Target: type 1 glutamine amidotransferase domain-containing protein

Target sequence: MSKGNVLVVGSNATRIEIQGGGTGPTGQYLNETVVPAMALVAAGYEIVLATPDGTKPHIDPVSDAAQHFDGDEAAHKRGRAFFDDHRAMNDIRTLRSVIEDGIDGYAGVFVPGGQAPAVDLMQDADLGEILRRFHARRKPTAFLCHGPIASLAALPHAKEYRAALIAGDVSEASELARGWQYAGYKMTVFSASEEKPIEEQVLHGKLYFNMPDALRMAGGDVTTNPVDFSPHVIEDRELITGQNPRSDHPLAAKLVEALNRVTVSA

Starting binder sequence: SNLERARMLLEEAEKLIKEIEKGGDPPNTLWGKMYILRNMIHLIEDLVERIDDPDLAGKAAKILKRLRKVEKRLNEIFAQ

Computed backbone of the complex, before any changes:
Amino acid sequence: MSKGNVLVVGSNATRIEIQGGGTGPTGQYLNETVVPAMALVAAGYEIVLATPDGTKPHIDPVSDAAQHFDGDEAAHKRGRAFFDDHRAMNDIRTLRSVIEDGIDGYAGVFVPGGQAPAVDLMQDADLGEILRRFHARRKPTAFLCHGPIASLAALPHAKEYRAALIAGDVSEASELARGWQYAGYKMTVFSASEEKPIEEQVLHGKLYFNMPDALRMAGGDVTTNPVDFSPHVIEDRELITGQNPRSDHPLAAKLVEALNRVTVSA
Amino acid sequence: SNLERARMLLEEAEKLIKEIEKGGDPPNTLWGKMYILRNMIHLIEDLVERIDDPDLAGKAAKILKRLRKVEKRLNEIFAQ
């Protein structure tokens, strides 16, 4: 017997802006998508995958590796097969269609990580509307790794906020960051110290903003584990956030627990 | 230039290999270095496909082989 539907929101972005006018490749992380999704299915929930344009998220190739499955090659292969073959991963909705059908049929929402959410989801007006409706109903809402940046879609002027951050217009960004529904919530996100070695040693370039600072400007009470890549999950009211790729299993467990409380009492 | 960016990436990869081979990193630090290494493998694989310079392509292939060996060892450590 199905316990209900959980909305999984993916990004359609494949490139992210780098200071100096270039871009780098990006996507969503395989483990961060399939580990929570497989946990939800195992717990008796149905998955509905939605993206801005209704096409399947691009998996960042760096995440398509045993490293992100605790070095377990068999687990990696099972995760890849789930993403490639599972019906829910191949029957993809637009975010707009979710709004049109209404969100009452969803027990919760989850956004996996990878840098891609910082490109399109952070400024997506349809995601903003979905998050406002979930928040109004206090439905479990979970974000993993860079995924918490997508919660800024709920800002009154999310697109303009992102543009101000890229422009380096701190005064305008501060003004546009007001009115966020998660202001004062405790949360975590991929830390600046976790991001720095990628920027320095791989990209040889900087992102226009780091995830913690963008959330803090909007009023988020952001904390990160001082030990990089240690699993770290924060739950405050309906909001559940996981800091990094290694937080996939503990975030999934917290999300299942939160969903079970809501669906059992309904 | 593309050649200058390629040389820089190969230099950083060699430095990372040496840091890992020194040993002594706590597990989470080592995991983070593996994360960087995985990104470098991906970028160097693309580089090998596009280099017109035979000497640089040969260097890239050698470094890629070393990176894959380190990656395999690290996956075994974390799978325990």

All structures here, and all verdicts on binding, are computed rather than measured.

## Step 1: E12D

Q: Binder E12, on helix 1, only grazes target Q201 and H204. What is the expected affinity change for E12D?

A: An increase. D12 rests against target H204 and hydrogen-bonds to it. Binder R5 and M8 also gain contacts with H204, and L9 meets target V202, although binder N28 and W31 lose some packing. The shorter side chain may let helix 1 settle against the H204 loop. This variant becomes the parent sequence, the best so far and the basis for further substitutions.

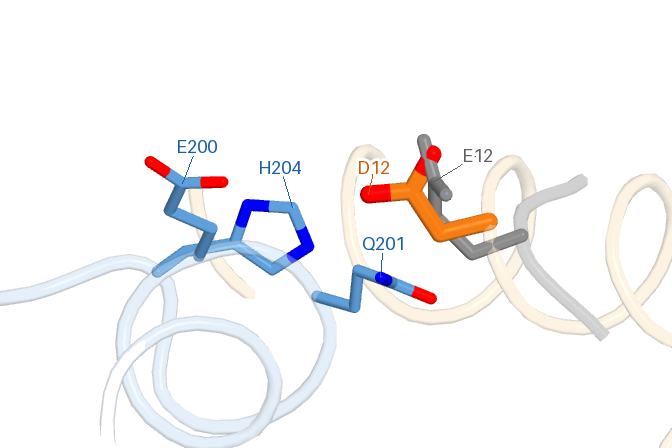
E12D beside target E200, Q201 and H204, with the old side chain gray, the new one orange and target residues blue. In every panel, a dashed line is a polar contact in that particular model; the text counts only contacts that most of the models share.

## Step 2: M34W

Q: Binder M34, on helix 2, lies against target Q67. In the computational model, does M34W tighten or loosen the complex?

A: It loosens the modelled complex. W34 still touches Q67 and some packing is gained elsewhere, but binder D46 loses its salt bridge to target R15 and its contact with P25. The large indole may disturb how helix 2 sits. The parent sequence stays.

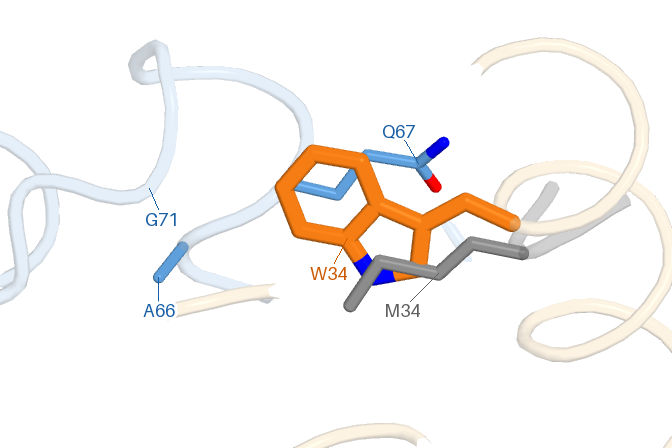
M34W beside target A66, Q67 and G71.

## Step 3: H42W

Q: Binder H42, on helix 2, contacts target P61 and V62. Is H42W likely to hurt the interaction?

A: Yes, it is predicted to hurt. W42 keeps target P61 and reaches P25 but gives up V62, suggesting that tryptophan is too large to nestle against P61 and V62 together. The substitution is dropped.

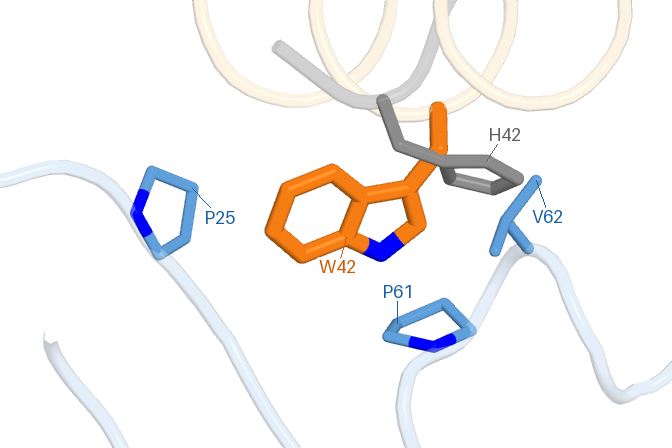
H42W with target P25, P61 and V62.

## Step 4: M34R+N39F

Q: On helix 2, binder M34 touches target Q67, while N39 sits among target V62, I198 and V202. With M34R+N39F, would the binder be expected to hold on more firmly?

A: No, far less firmly in the model. Both new side chains keep the old partners, yet binder R5, M8 and L9 lose contacts with target H204 and V202. The phenyl ring might wedge helix 1 away, but its effect cannot be separated from the arginine's. Neither is kept.

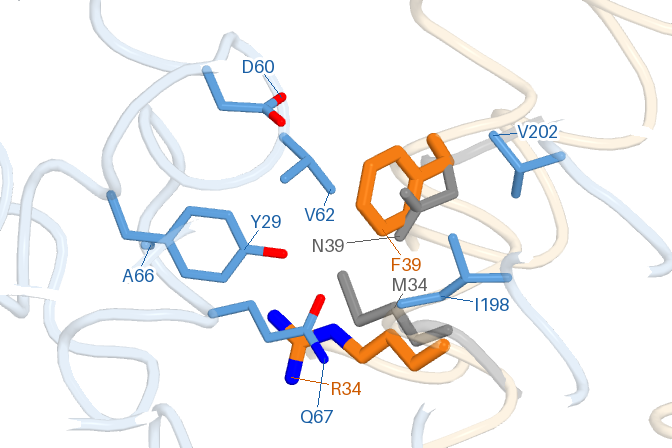
M34R+N39F among target V62, Q67, I198 and V202.

## Step 5: M34H+M40H

Q: Binder M34 and M40, both on helix 2, lean on target Q67 and Q201 respectively. Is M34H+M40H a help, a hindrance or neither for predicted binding?

A: A large hindrance. H34 stays on Q67 and H40 hydrogen-bonds to the Q201 backbone, but helix 1 again loses contacts with target V202 and H204. Flexible methionine may fit better than a rigid, polar ring at one or both sites. The parent sequence is unchanged.

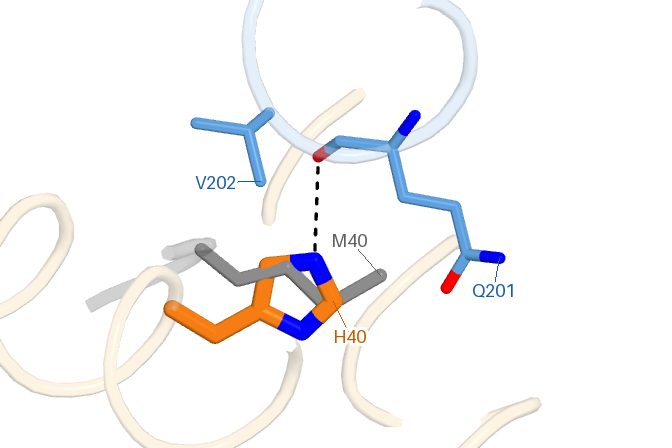
M40H next to target Q201 and V202.

## Step 6: D12N+I36R+A79V

Q: Binder D12 hydrogen-bonds to target H204, I36 on helix 2 touches target P197, and A79 on helix 3 brushes target G71. What affinity change is expected for D12N+I36R+A79V?

A: A large decrease. The binder shifts on the target, with R36 hydrogen-bonding to target Q201 and V79 meeting G71. N12 has no lasting partner, and binder R5 and M8 also let go of H204. Losing that anchor probably matters, though no single substitution can be blamed. All are discarded.

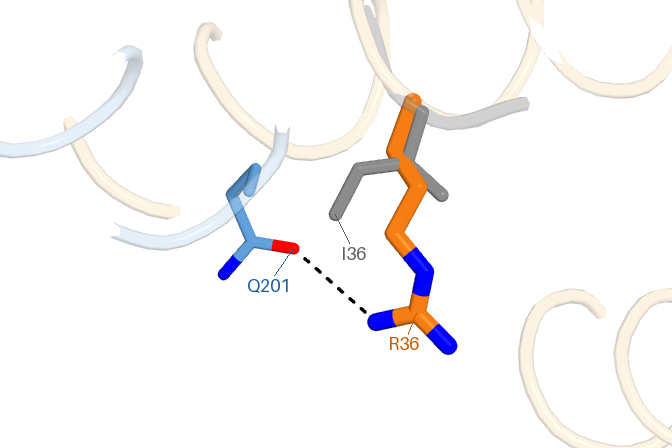
I36R near target Q201, with the old binder laid onto the new pose.

## Step 7: L43M+R50Y

Q: On helix 2, binder L43 contacts target P25, V202 and L203, and R50 lies near target R15, another positive charge. Does L43M+R50Y tighten or loosen the modelled complex?

A: It tightens it. M43 keeps P25 and V202, Y50 makes no consistent contact, and binder R5 gains a hydrogen bond to the target L203 backbone. The benefit could come from methionine's adaptable shape, relief of charge repulsion, or both. This variant becomes the parent sequence.

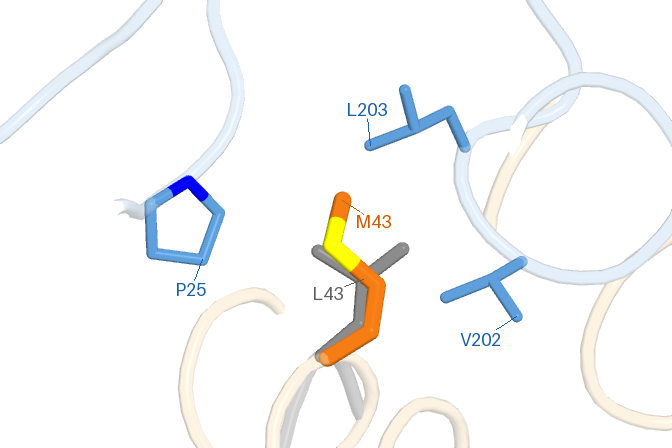
L43M with target P25, V202 and L203.

## Step 8: H42V+L47Y+Y50R

Q: Binder H42 touches target P61 and V62, while L47 and Y50, farther along helix 2, have no regular partners. Is H42V+L47Y+Y50R likely to hurt the interaction?

A: No, it is predicted to help. V42 keeps P61 and V62, and Y47 skims target L203. Binder R5 trades its hydrogen bond to L203 for bonds to the target backbone at G21 and H204, and M43 reaches target G24. The restored R50 lies against target R15 despite their matching charges, so that pairing seems tolerable. Compact valine may suit the P61 and V62 surface, but its contribution is not isolated. All three substitutions enter the parent sequence.

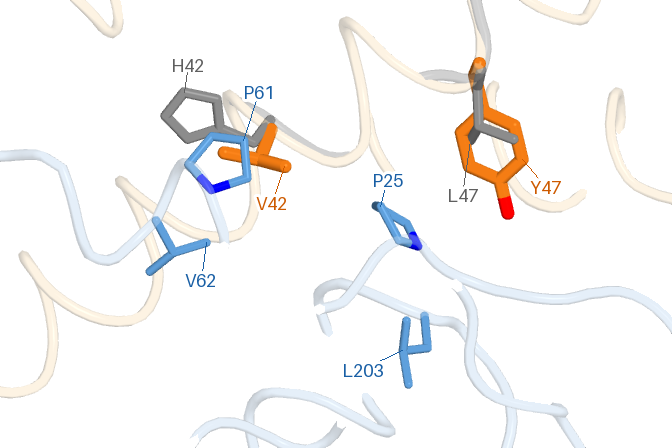
H42V+L47Y beside target P25, P61, V62 and L203.

## Step 9: A79K

Q: Binder A79, near the end of helix 3, makes only glancing contact with target G71. With A79K, would the modelled binder hold on more firmly?

A: No, about as firmly as before. K79 merely brushes target D70 and G71 and forms no salt bridge, probably remaining mostly in solvent. The parent sequence keeps A79.

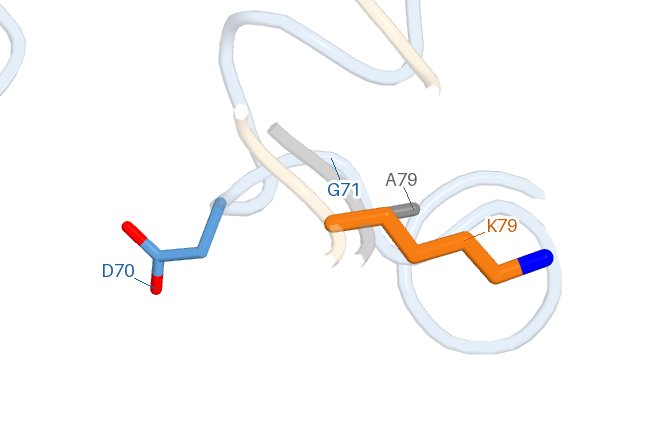
A79K near target D70 and G71.

## Step 10: M8I+M34F+A79L

Q: Binder M8, on helix 1, touches target H204, M34 touches target Q67, and A79 grazes target G71. What is the verdict on M8I+M34F+A79L for predicted binding: help, hindrance or neither?

A: Neither, really. I8 and F34 keep the same partners, and L79 rests on target G71 and D72. Binder N75 gains packing, while R5 loses hydrogen bonds and L9 leaves target V202. Gains on helix 3 may offset losses on helix 1. The parent sequence stands.

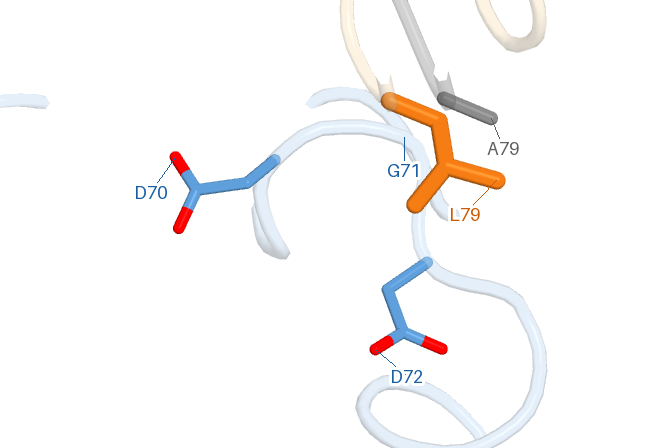
A79L with target D70, G71 and D72.

## Step 11: Y35F+I36Y

Q: On helix 2, binder Y35 sits among target Y29, H68, F190, I198 and F229 and hydrogen-bonds to Y29, while I36 touches target P197. What is the expected affinity change for Y35F+I36Y?

A: None to speak of. F35 loses the hydrogen bond but fills the same pocket. Y36 contacts target P197, I198 and F229 and hydrogen-bonds to the E194 backbone. Either the ring at position 35 matters more than its hydroxyl, or Y36 may make up the loss. Neither substitution is carried forward.

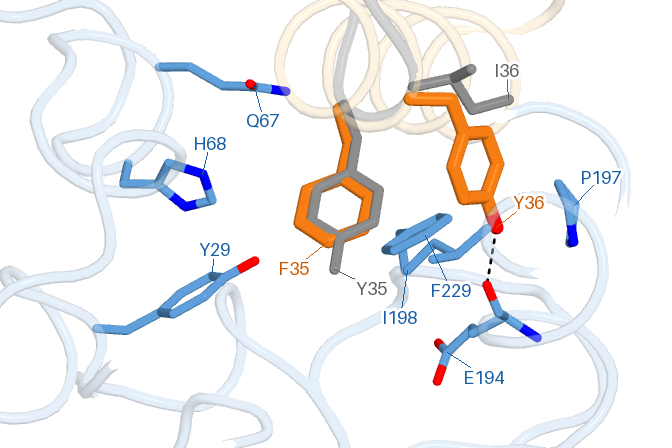
Y35F+I36Y among target Y29, H68, E194, P197, I198 and F229.

## Step 12: D12N+D46R+A79R

Q: Binder D12 hydrogen-bonds to target H204, D46 on helix 2 pairs with target R15 and touches P25, and A79 skims target G71. In the model, does D12N+D46R+A79R tighten or loosen the complex?

A: It loosens it. N12 hydrogen-bonds to target H204 and the Q201 backbone, and R79 forms a salt bridge with target D72. However, R46 keeps only P25, and binder R5 and L9 lose contacts. Reversing the charge that faces R15 is a plausible cause, though it is not tested alone. The parent sequence is retained.

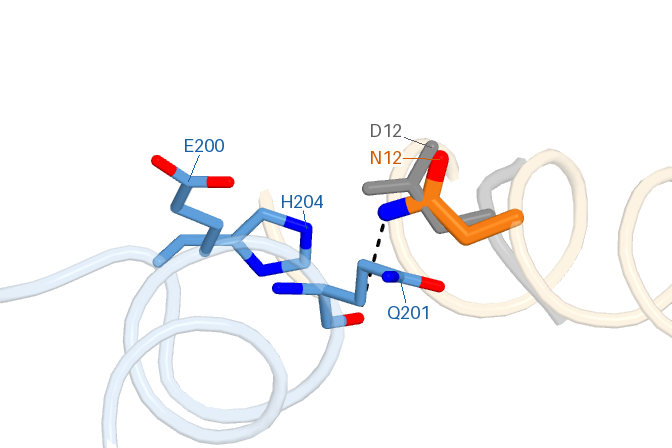
D12N beside target E200, Q201 and H204.

## Step 13: L9R+D12Y+G32E

Q: On helix 1, binder L9 touches target V202 and H204, and D12 bonds to H204. On helix 2, G32 grazes target F229. Is L9R+D12Y+G32E likely to hurt the interaction?

A: Yes, it is predicted to hurt badly. The model cannot place this binder reliably, so no contacts explain the result. Larger side chains might crowd the H204 loop, and glutamate might not fit beside F229. The variant is set aside.

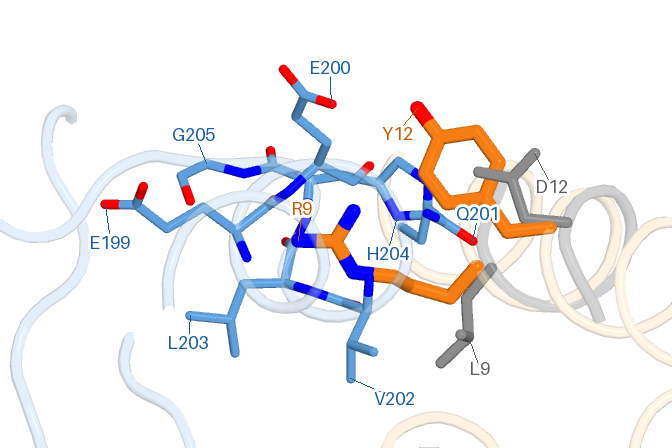
L9R+D12Y near target V202, L203 and H204, with the variant laid onto the earlier design's pose.

## Step 14: I17V+N75E+A79R

Q: Binder I17, on helix 1, has no regular target partner. On helix 3, N75 lightly touches target A66, Q67 and G71, and A79 brushes G71. With I17V+N75E+A79R, would the binder be predicted to hold on more firmly?

A: No, about as firmly. V17 and E75 make no lasting contacts, and R79 only skims target G71 and E73. Binder R5 reaches target I18, and Q80 forms a backbone hydrogen bond with G71, without evident benefit. The substituted positions appear peripheral, and the parent sequence stays.

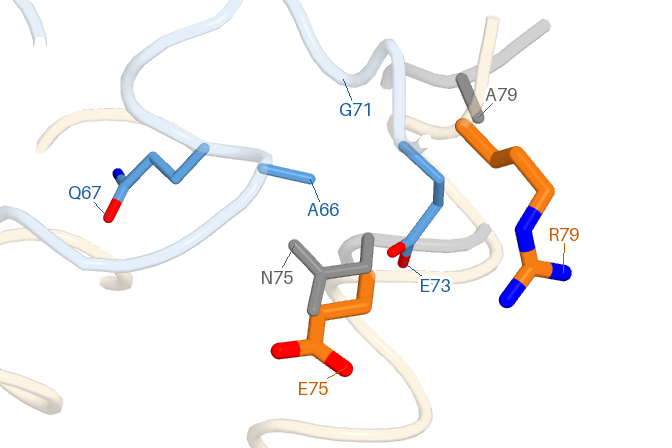
N75E+A79R with target A66, Q67, G71 and E73.

## Step 15: N39Q+D46P

Q: On helix 2, binder N39 contacts target V62, I198 and V202, and D46 engages target R15 and P25. Is N39Q+D46P a help, a hindrance or neither for predicted binding?

A: A hindrance. Q39 gains a hydrogen bond to target Y29 but leaves I198, P46 loses both of the aspartate's partners, and binder R5 and L9 shed contacts. The missing salt bridge and proline's tendency to distort helices are likely reasons, although Q39 may contribute. Neither substitution is kept.

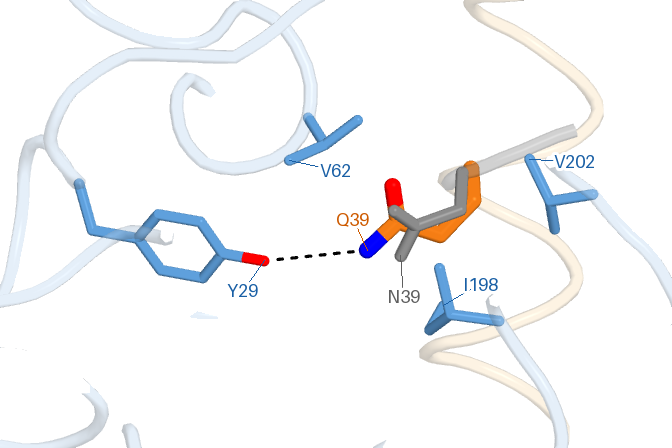
N39Q among target Y29, V62, I198 and V202.

## The resulting design

The best design overall is the parent sequence from step 8. It differs from the start by E12D+H42V+L43M+L47Y and is predicted to bind far better.

Final binder sequence: SNLERARMLLEDAEKLIKEIEKGGDPPNTLWGKMYILRNMIVMIEDYVERIDDPDLAGKAAKILKRLRKVEKRLNEIFAQ

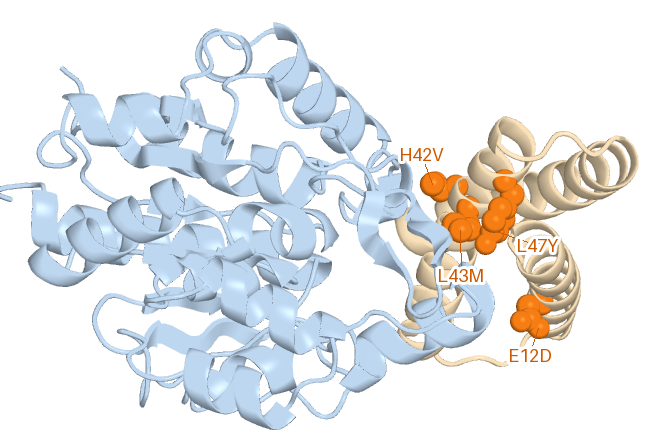
The whole final complex, with the target pale blue, the binder pale orange and side chains that differ from the start as orange spheres.

## What the target wants

The predictions favor a binder whose helix 2 carries most of the interface. An aromatic ring at binder position 35 fills the pocket around target Y29, F190 and F229, and W31, which is never varied, lies against target Q67, H68, F229 and R246. The best model also has compact V42 against target P61 and V62, flexible, nonpolar M43 between target P25 and V202, and acidic D46 facing target R15. On helix 1, binder R5, M8, L9 and D12 gather around target H204. The short aspartate at position 12 is the only improvement traced to a single substitution.

The predictions disfavor tryptophan at binder positions 34 and 42. Combinations that replace N39, M40 or D46 also fare worse, as does one that enlarges positions 9, 12 and 32 together, though individual blame is uncertain. Changes near the end of helix 3 bring no evident gain. Above all, the predictions favor preserving the hold on target H204 and the salt bridge to target R15 over adding contacts at the rim.